Engineer: A loop tryptophan stands out at the binding site of our target, a GIY-YIG domain-containing protein.

The target sequence is: MKTYYVYILTNKNKTVLYVGVTNNLQRRLSEHVSHADHINAFTKRYNCHHLIYFEEHDDVNLAIEREKKLKGWRREKKNILISEFNPEWKFLESEFFV

The starting minibinder is: QESFAELLRKALPRLKEIIETSSDPELKKYAKELYDLFSRMLKRNSKSKKSVNYQVLFLKRVINMSEEELKEKIKVYLSLQ

The two are predicted to dock like this:
């Protein structure tokens, strides 16, 4: 079974959000932290590399559709999603780095 | 720690009981929608091992929370799908 992740990153002050999709969340988080410039100019510009939310999918097309849906939400709706599943708004990277 | 599939298997019987016995038509409607969603998830994830995502927290609410509180939580959860 292959797992796909739809995830949300934020900066230190939690003022910006970035939505992404990947088949390897741990590798993708490492790429965002290292500011590999060829990956994403937005996350580099805003230092937006803290994981605040993720969900698992077993179908790549559903994951991509979900990412597009979340990207289209207003910030307030993204805030509700994050707060419902991560009420303390903790940075979650440690769940993926041993 | 319980797996995602194990939590789904606990949540489904409770939702079915709510559908069959609740006097609140809005709660029954939301419980039916959630039951259908979780049934599809369980079919796809019947072999699931331990999940690290935060949906586990919502499943624990479905299993444990009072019906009065649960109606609004299900409504919000469904709006986020």
């Amino acid at each position: 079974m292959k797992t796909y992740y739809v995830y949300i990153l934020t900066n230190k002050n939690k003022t910006v959000l970035y939505v992404g999709v990947t088949n390897n969340l741990q590798r993708r988080l490492s790429e965002h932290v290292s500011h590999a410039d060829h990956i994403n100019a937005f996350t580099k510009r805003y230092n937006c590399h803290h994981l605040i939310y993720f969900e698992e999918h077993d179908d790549v097309n559903l994951a991509i559709e979900r990412e597009k849906k979340l990207k289209g939400w207003r910030r307030e709706k993204k805030n509700i999603l994050i707060s419902e599943f991560n009420p303390e708004w903790k940075f979650l990277e440690s769940e993926f780095f041993v | 720690q319980e797996s995602f599939a194990e939590l789904l298997r606990k949540a489904l019987p409770r939702l079915k009981e709510i559908i069959e016995t609740s006097s609140d038509p809005e709660l029954k409607k939301y419980a039916k929608e959630l039951y259908d969603l979780f049934s599809r998830m369980l079919k796809r994830n019947s072999k699931s091992k331990k999940s690290v995502n935060y949906q586990v927290l919502f499943l624990k609410r479905v299993i444990n929370m009072s019906e009065e509180e649960l109606k609004e939580k299900i409504k919000v959860y469904l709006s986020l799908q």

Analyst: Every structure here is computed rather than measured, as is every verdict on binding. Each variant is compared with the template, the best design so far.

Engineer: Binder Leu80 nestles against target Trp73, Lys77, Ile80 and Leu81, with a backbone hydrogen bond to Arg66. Is isoleucine in place of Leu80 a downgrade?

Analyst: Yes, a predicted downgrade. No reliable pose emerges; branching near the backbone may fit this hydrophobic patch poorly.

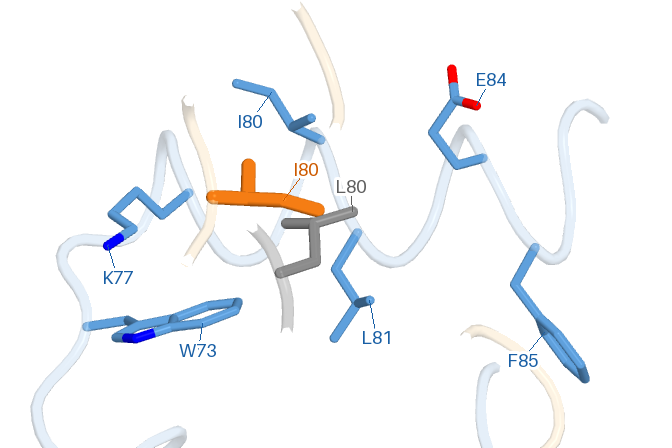
Isoleucine (orange) in place of Leu80 (gray), with target residues including Trp73, Lys77, Ile80 and Leu81 in blue. Here and below, any dashes link polar atoms that lie close in one sampled model; the description keeps to bonds found in a majority of the models.

Engineer: Binder Arg44, in helix 2, grazes target Asp58 and Leu62. With asparagine in place of Arg44, does binding drop?

Analyst: No, predicted binding holds steady. Asparagine makes no lasting contact, suggesting those touches matter little. The template stays.

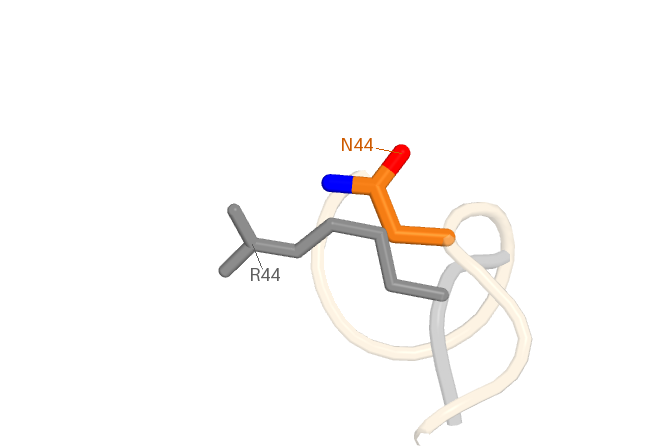
Asparagine in place of Arg44, with no target residue near enough to draw.

Engineer: Binder Leu59, in helix 3, has no stable target contact. Would glutamine in place of Leu59 be an upgrade?

Analyst: No, more of a wash in the predictions. Glutamine doesn't engage the target either.

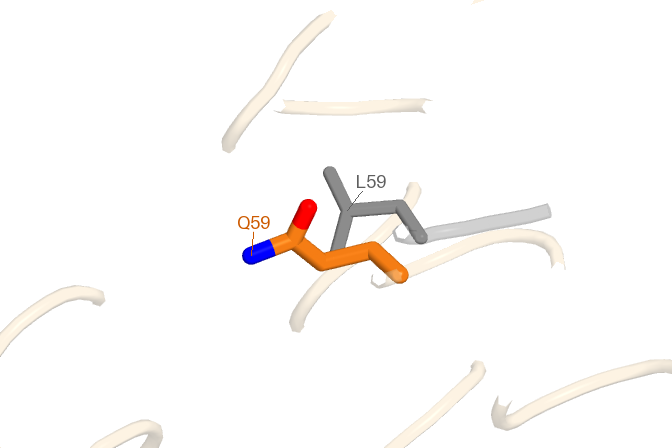
Glutamine in place of Leu59, with no target residue close enough to show.

Engineer: Binder Tyr54, in helix 3, rests on target Phe85. How does arginine in place of Tyr54 affect recognition?

Analyst: Modelled recognition looks essentially the same. Arginine lies against target Tyr53 and Phe85, hydrogen-bonds to Tyr53 and forms a salt bridge with Glu55. Repulsion from nearby target Arg66 may cancel the gains. Tyrosine stays.

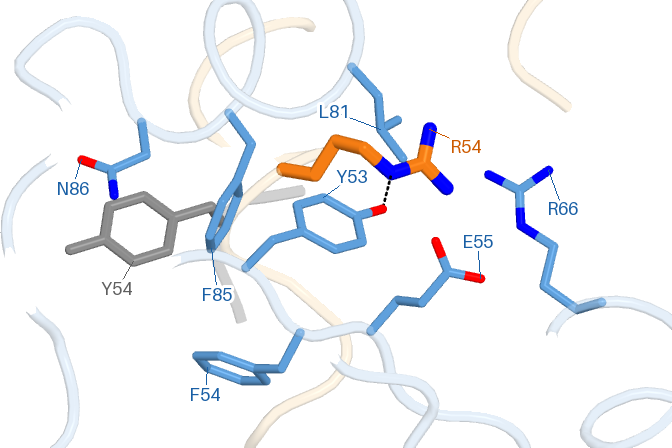
Arginine in place of Tyr54, near target Tyr53, Glu55, Arg66 and Phe85.

Engineer: Back at the patch around target Trp73, does methionine in place of Leu80 improve or worsen binding?

Analyst: It worsens predicted binding, leaving no dependable pose. Methionine is hydrophobic too, but its flexible chain probably cannot reproduce leucine's fit.

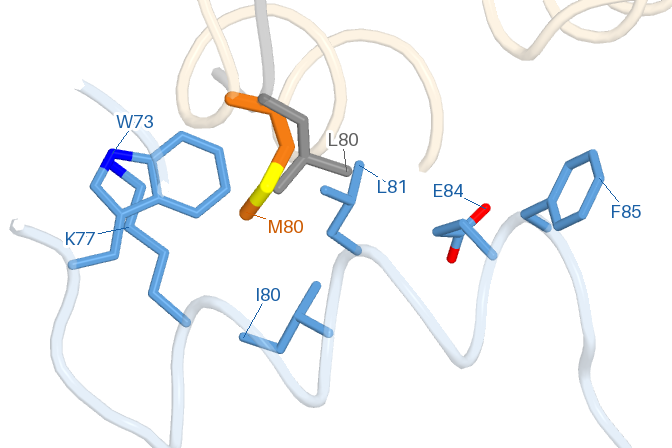
Methionine in place of Leu80, near target Trp73, Lys77, Ile80 and Leu81.

Engineer: Binder loop residue Val52 brushes target Phe54 and Glu56. True or false: asparagine in place of Val52 strengthens binding.

Analyst: False; computed binding is essentially unchanged. Asparagine settles against target Glu55 without evident benefit, so it isn't kept.

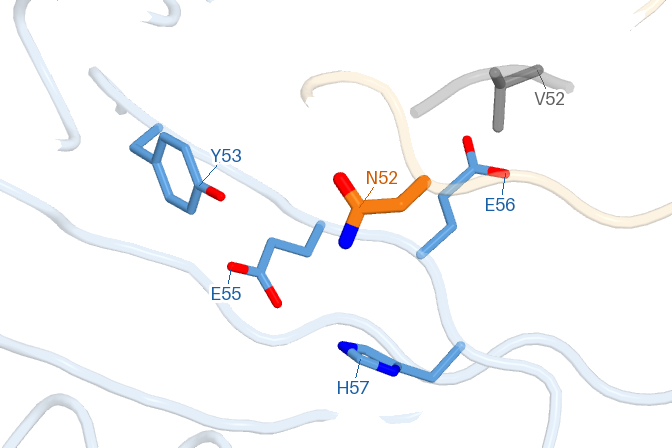
Asparagine in place of Val52, near target Tyr53, Glu55, Glu56 and His57.

Engineer: Should phenylalanine in place of Leu80, the residue against target Trp73 and its neighbours, count as a downgrade?

Analyst: Yes, a large predicted downgrade. No credible pose results, perhaps because the rigid ring is too bulky.

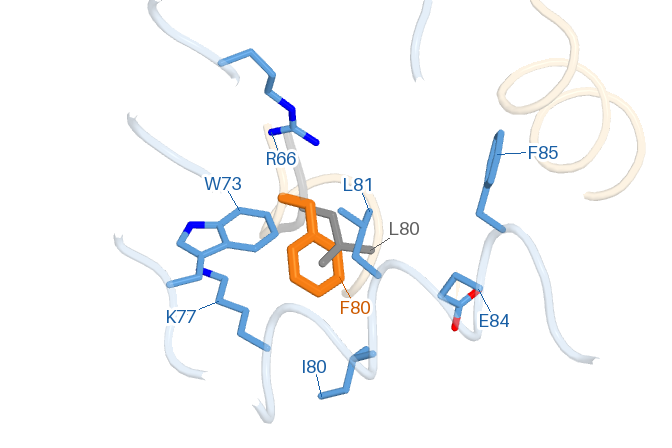
Phenylalanine in place of Leu80, near target Arg66, Trp73, Lys77 and Leu81.

Engineer: Binder Arg61, in helix 3, forms a salt bridge with target Glu84. Does binding drop with tyrosine in place of Arg61?

Analyst: Yes, it is predicted to drop, and the pose becomes uncertain. Neutral tyrosine cannot supply the charge pairing, which is the likely cost.

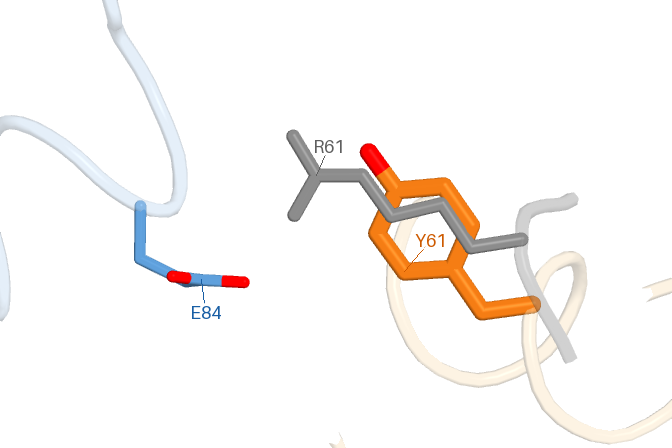
Tyrosine in place of Arg61, beside target Glu84.

Engineer: Suppose we put arginine in place of Val52, which only skims target Phe54 and Glu56. An upgrade?

Analyst: Yes, a predicted upgrade, and this becomes the template. Arginine only grazes target Glu56, so the contacts don't explain it. Attraction to this acidic stretch, which neutral asparagine lacks, is one possibility.

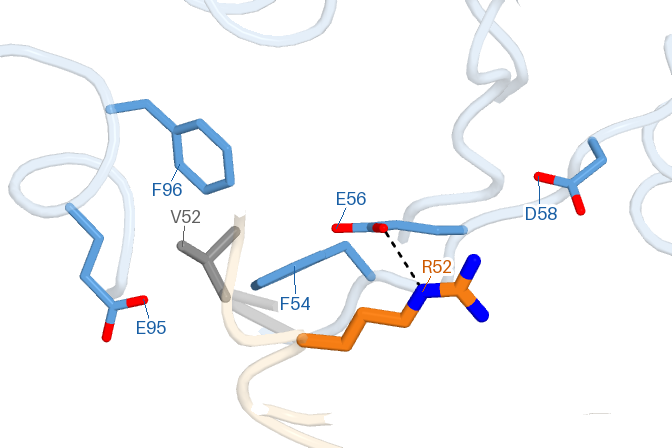
Arginine in place of Val52, near target Phe54, Glu56, Asp58 and Glu95.

Engineer: Binder Leu80 keeps its contacts around target Trp73 in this template. What does isoleucine in place of Leu80 do to recognition now?

Analyst: Predicted recognition suffers. Isoleucine reaches the same hydrophobic patch, but the pose shifts. Binder Lys50 meets target Asp58, while binder positions 80 and 81 lose their backbone hydrogen bonds to target Arg66. The altered branching seems to displace the binder's tail.

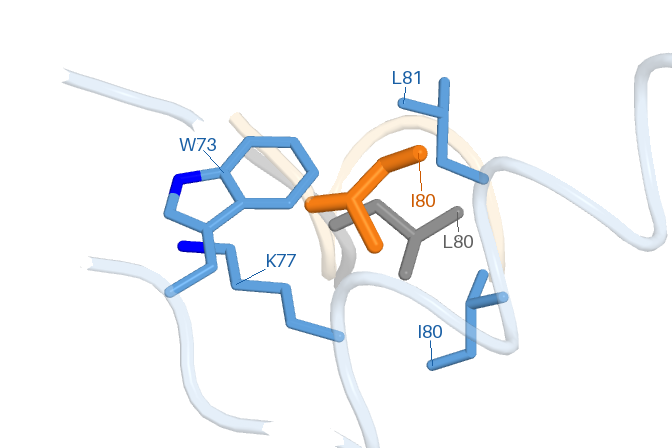
Isoleucine in place of Leu80, with the binders overlaid near target Trp73, Lys77, Ile80 and Leu81.

Engineer: Binder Tyr54 now lies against target Tyr53, Phe54, Phe85, Asn86 and Leu92. Does glutamine in place of Tyr54 improve or worsen binding?

Analyst: It worsens computed binding. Glutamine hydrogen-bonds to the backbone of target Phe54 but retains packing only with Phe85. Binder Phe58 loses target Phe85, while binder Leu80 gains target Glu84. Since arginine is tolerated on the earlier template, a large side chain may matter more than a ring.

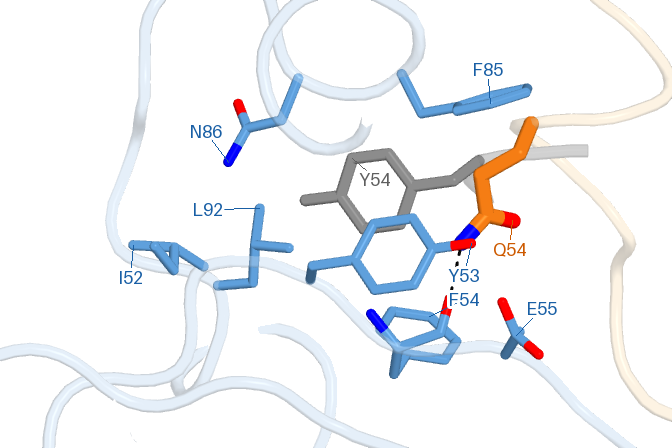
Glutamine in place of Tyr54, near target Tyr53, Phe54, Phe85, Asn86 and Leu92.

Engineer: True or false: on this template, phenylalanine in place of Leu80, at the target's Trp73 patch, strengthens binding.

Analyst: False; predicted binding gets far weaker. Again there is no trustworthy pose, consistent with crowding by the ring.

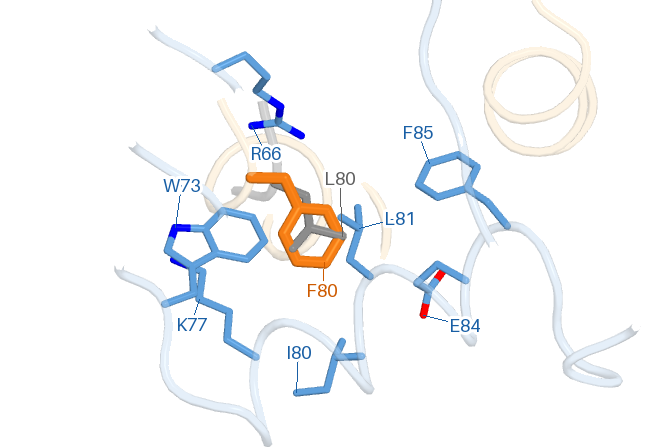
Phenylalanine in place of Leu80, beside target Trp73, Lys77, Ile80 and Leu81.

Engineer: The binder's terminal Gln81 hydrogen-bonds through its backbone to target Arg66 and Lys69. Is tyrosine in place of Gln81 a downgrade?

Analyst: Yes, a downgrade is expected, with no well-defined pose. Backbone bonds alone don't explain that, though a bulky ring might disturb their geometry.

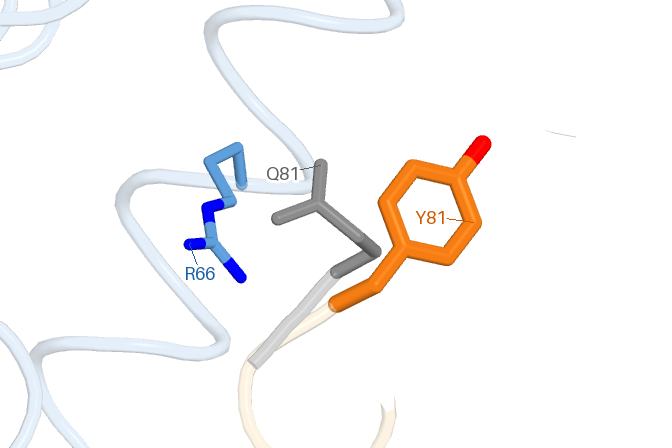
Tyrosine in place of Gln81, beside target Arg66.

Engineer: Binder Phe58, in helix 3, leans on target Phe85. Judge tyrosine in place of Phe58: does binding drop?

Analyst: Yes, modelled binding drops. Tyrosine touches target Glu84 and Phe85, but binder Tyr54 loses contact with target Phe54. Accommodating the hydroxyl may unsettle neighbouring packing.

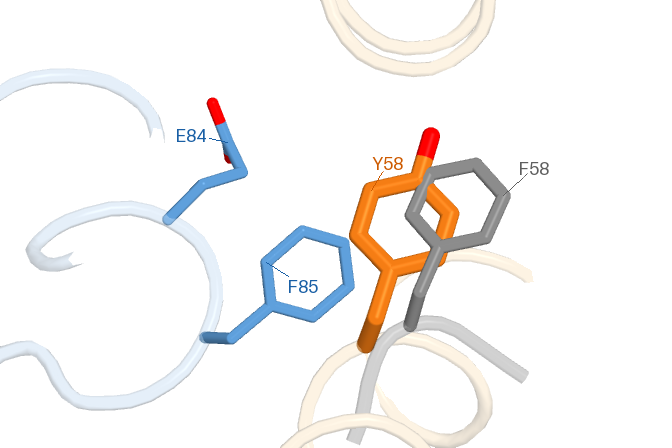
Tyrosine in place of Phe58, beside target Glu84 and Phe85.

Engineer: Binder loop residue Asn53 sits against target Phe54. Would glycine in place of Asn53 be an upgrade?

Analyst: Yes, a large predicted upgrade, and it joins Arg52 in the template. Glycine only brushes target Tyr53, Phe54, Glu55 and Phe85, but the pose shifts. Binder Ser48 gains a hydrogen bond to target Asp58. Binder Tyr54 trades packing with target Phe54, Phe85 and Leu92 for Leu81 and a backbone hydrogen bond to Tyr53. Glycine's backbone freedom probably lets the loop settle along the target's strand.

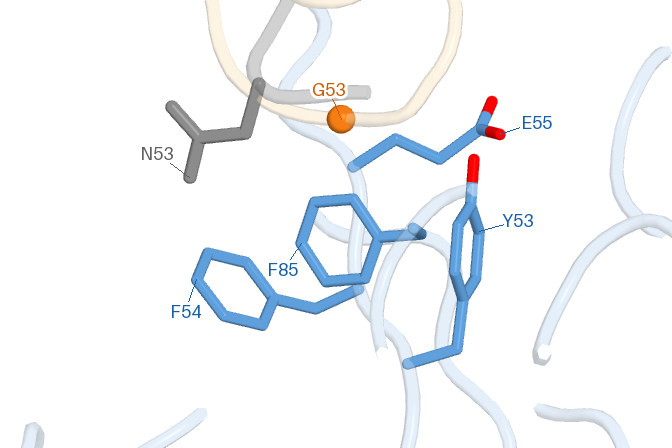
Glycine in place of Asn53, with the binders overlaid near target Tyr53, Phe54, Glu55 and Phe85.

Engineer: Binder Lys50, in the same loop, lightly touches target Thr3, Glu56 and Asp58. How does alanine in place of Lys50 affect recognition?

Analyst: Predicted recognition improves, and the substitution is kept. Alanine rests on target Glu56, and its backbone hydrogen-bonds to Asp58. Binder Ser51 gains hydrogen bonds to target Glu56, and binder Arg52 pairs with that residue backbone to backbone. A small side chain apparently allows a closer approach, outweighing the lost positive charge.

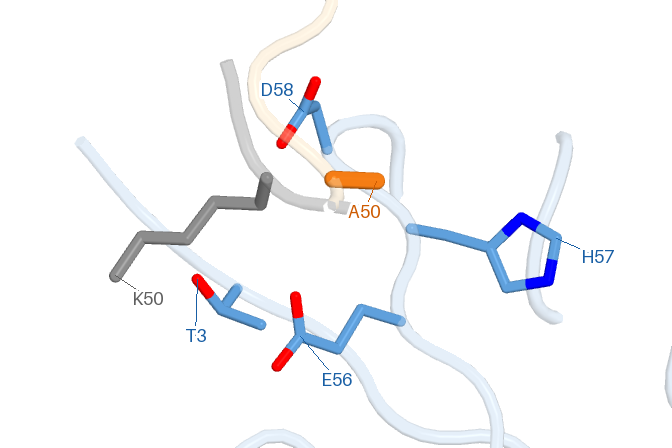
Alanine in place of Lys50, near target Thr3, Glu56, His57 and Asp58.

Engineer: Which design is best overall?

Analyst: The one combining Ala50, Arg52 and Gly53. It is predicted to bind far better than the start, with a confidently modelled interface.

Its sequence is: QESFAELLRKALPRLKEIIETSSDPELKKYAKELYDLFSRMLKRNSKSKASRGYQVLFLKRVINMSEEELKEKIKVYLSLQ

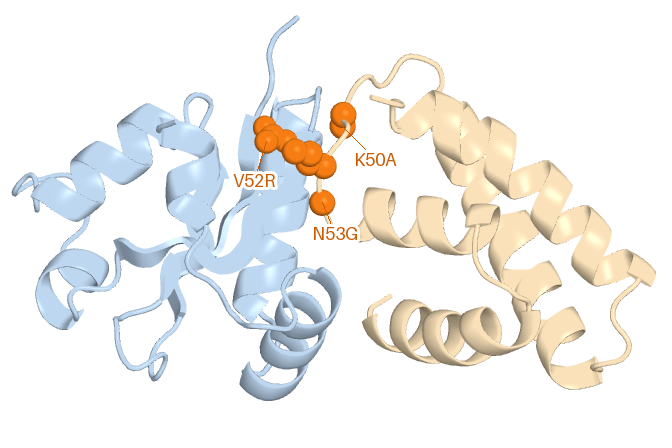
The final complex, with the target pale blue, the binder pale orange and the substitutions at 50, 52 and 53 as orange spheres.

Engineer: So what does this target want from a binder?

Analyst: The predictions favor a binder loop, residues 48 to 53, that follows the target's strand and hydrogen-bonds to Glu56 and Asp58, largely through its backbone. That means small residues at 50 and 53, and arginine at 52, which ends up against target Phe54 and in a salt bridge with Glu56.

They also favor leucine at binder position 80, in helix 4, against target Trp73, Lys77, Ile80 and Leu81, and a large side chain at binder position 54 against target Tyr53. Binder Arg61 and Lys73 supply positive charge for target Glu84, though no variant tests Lys73.

In the binder, the predictions argue against isoleucine, methionine and especially phenylalanine at 80, glutamine at 54, and tyrosine at 58, 61 or 81.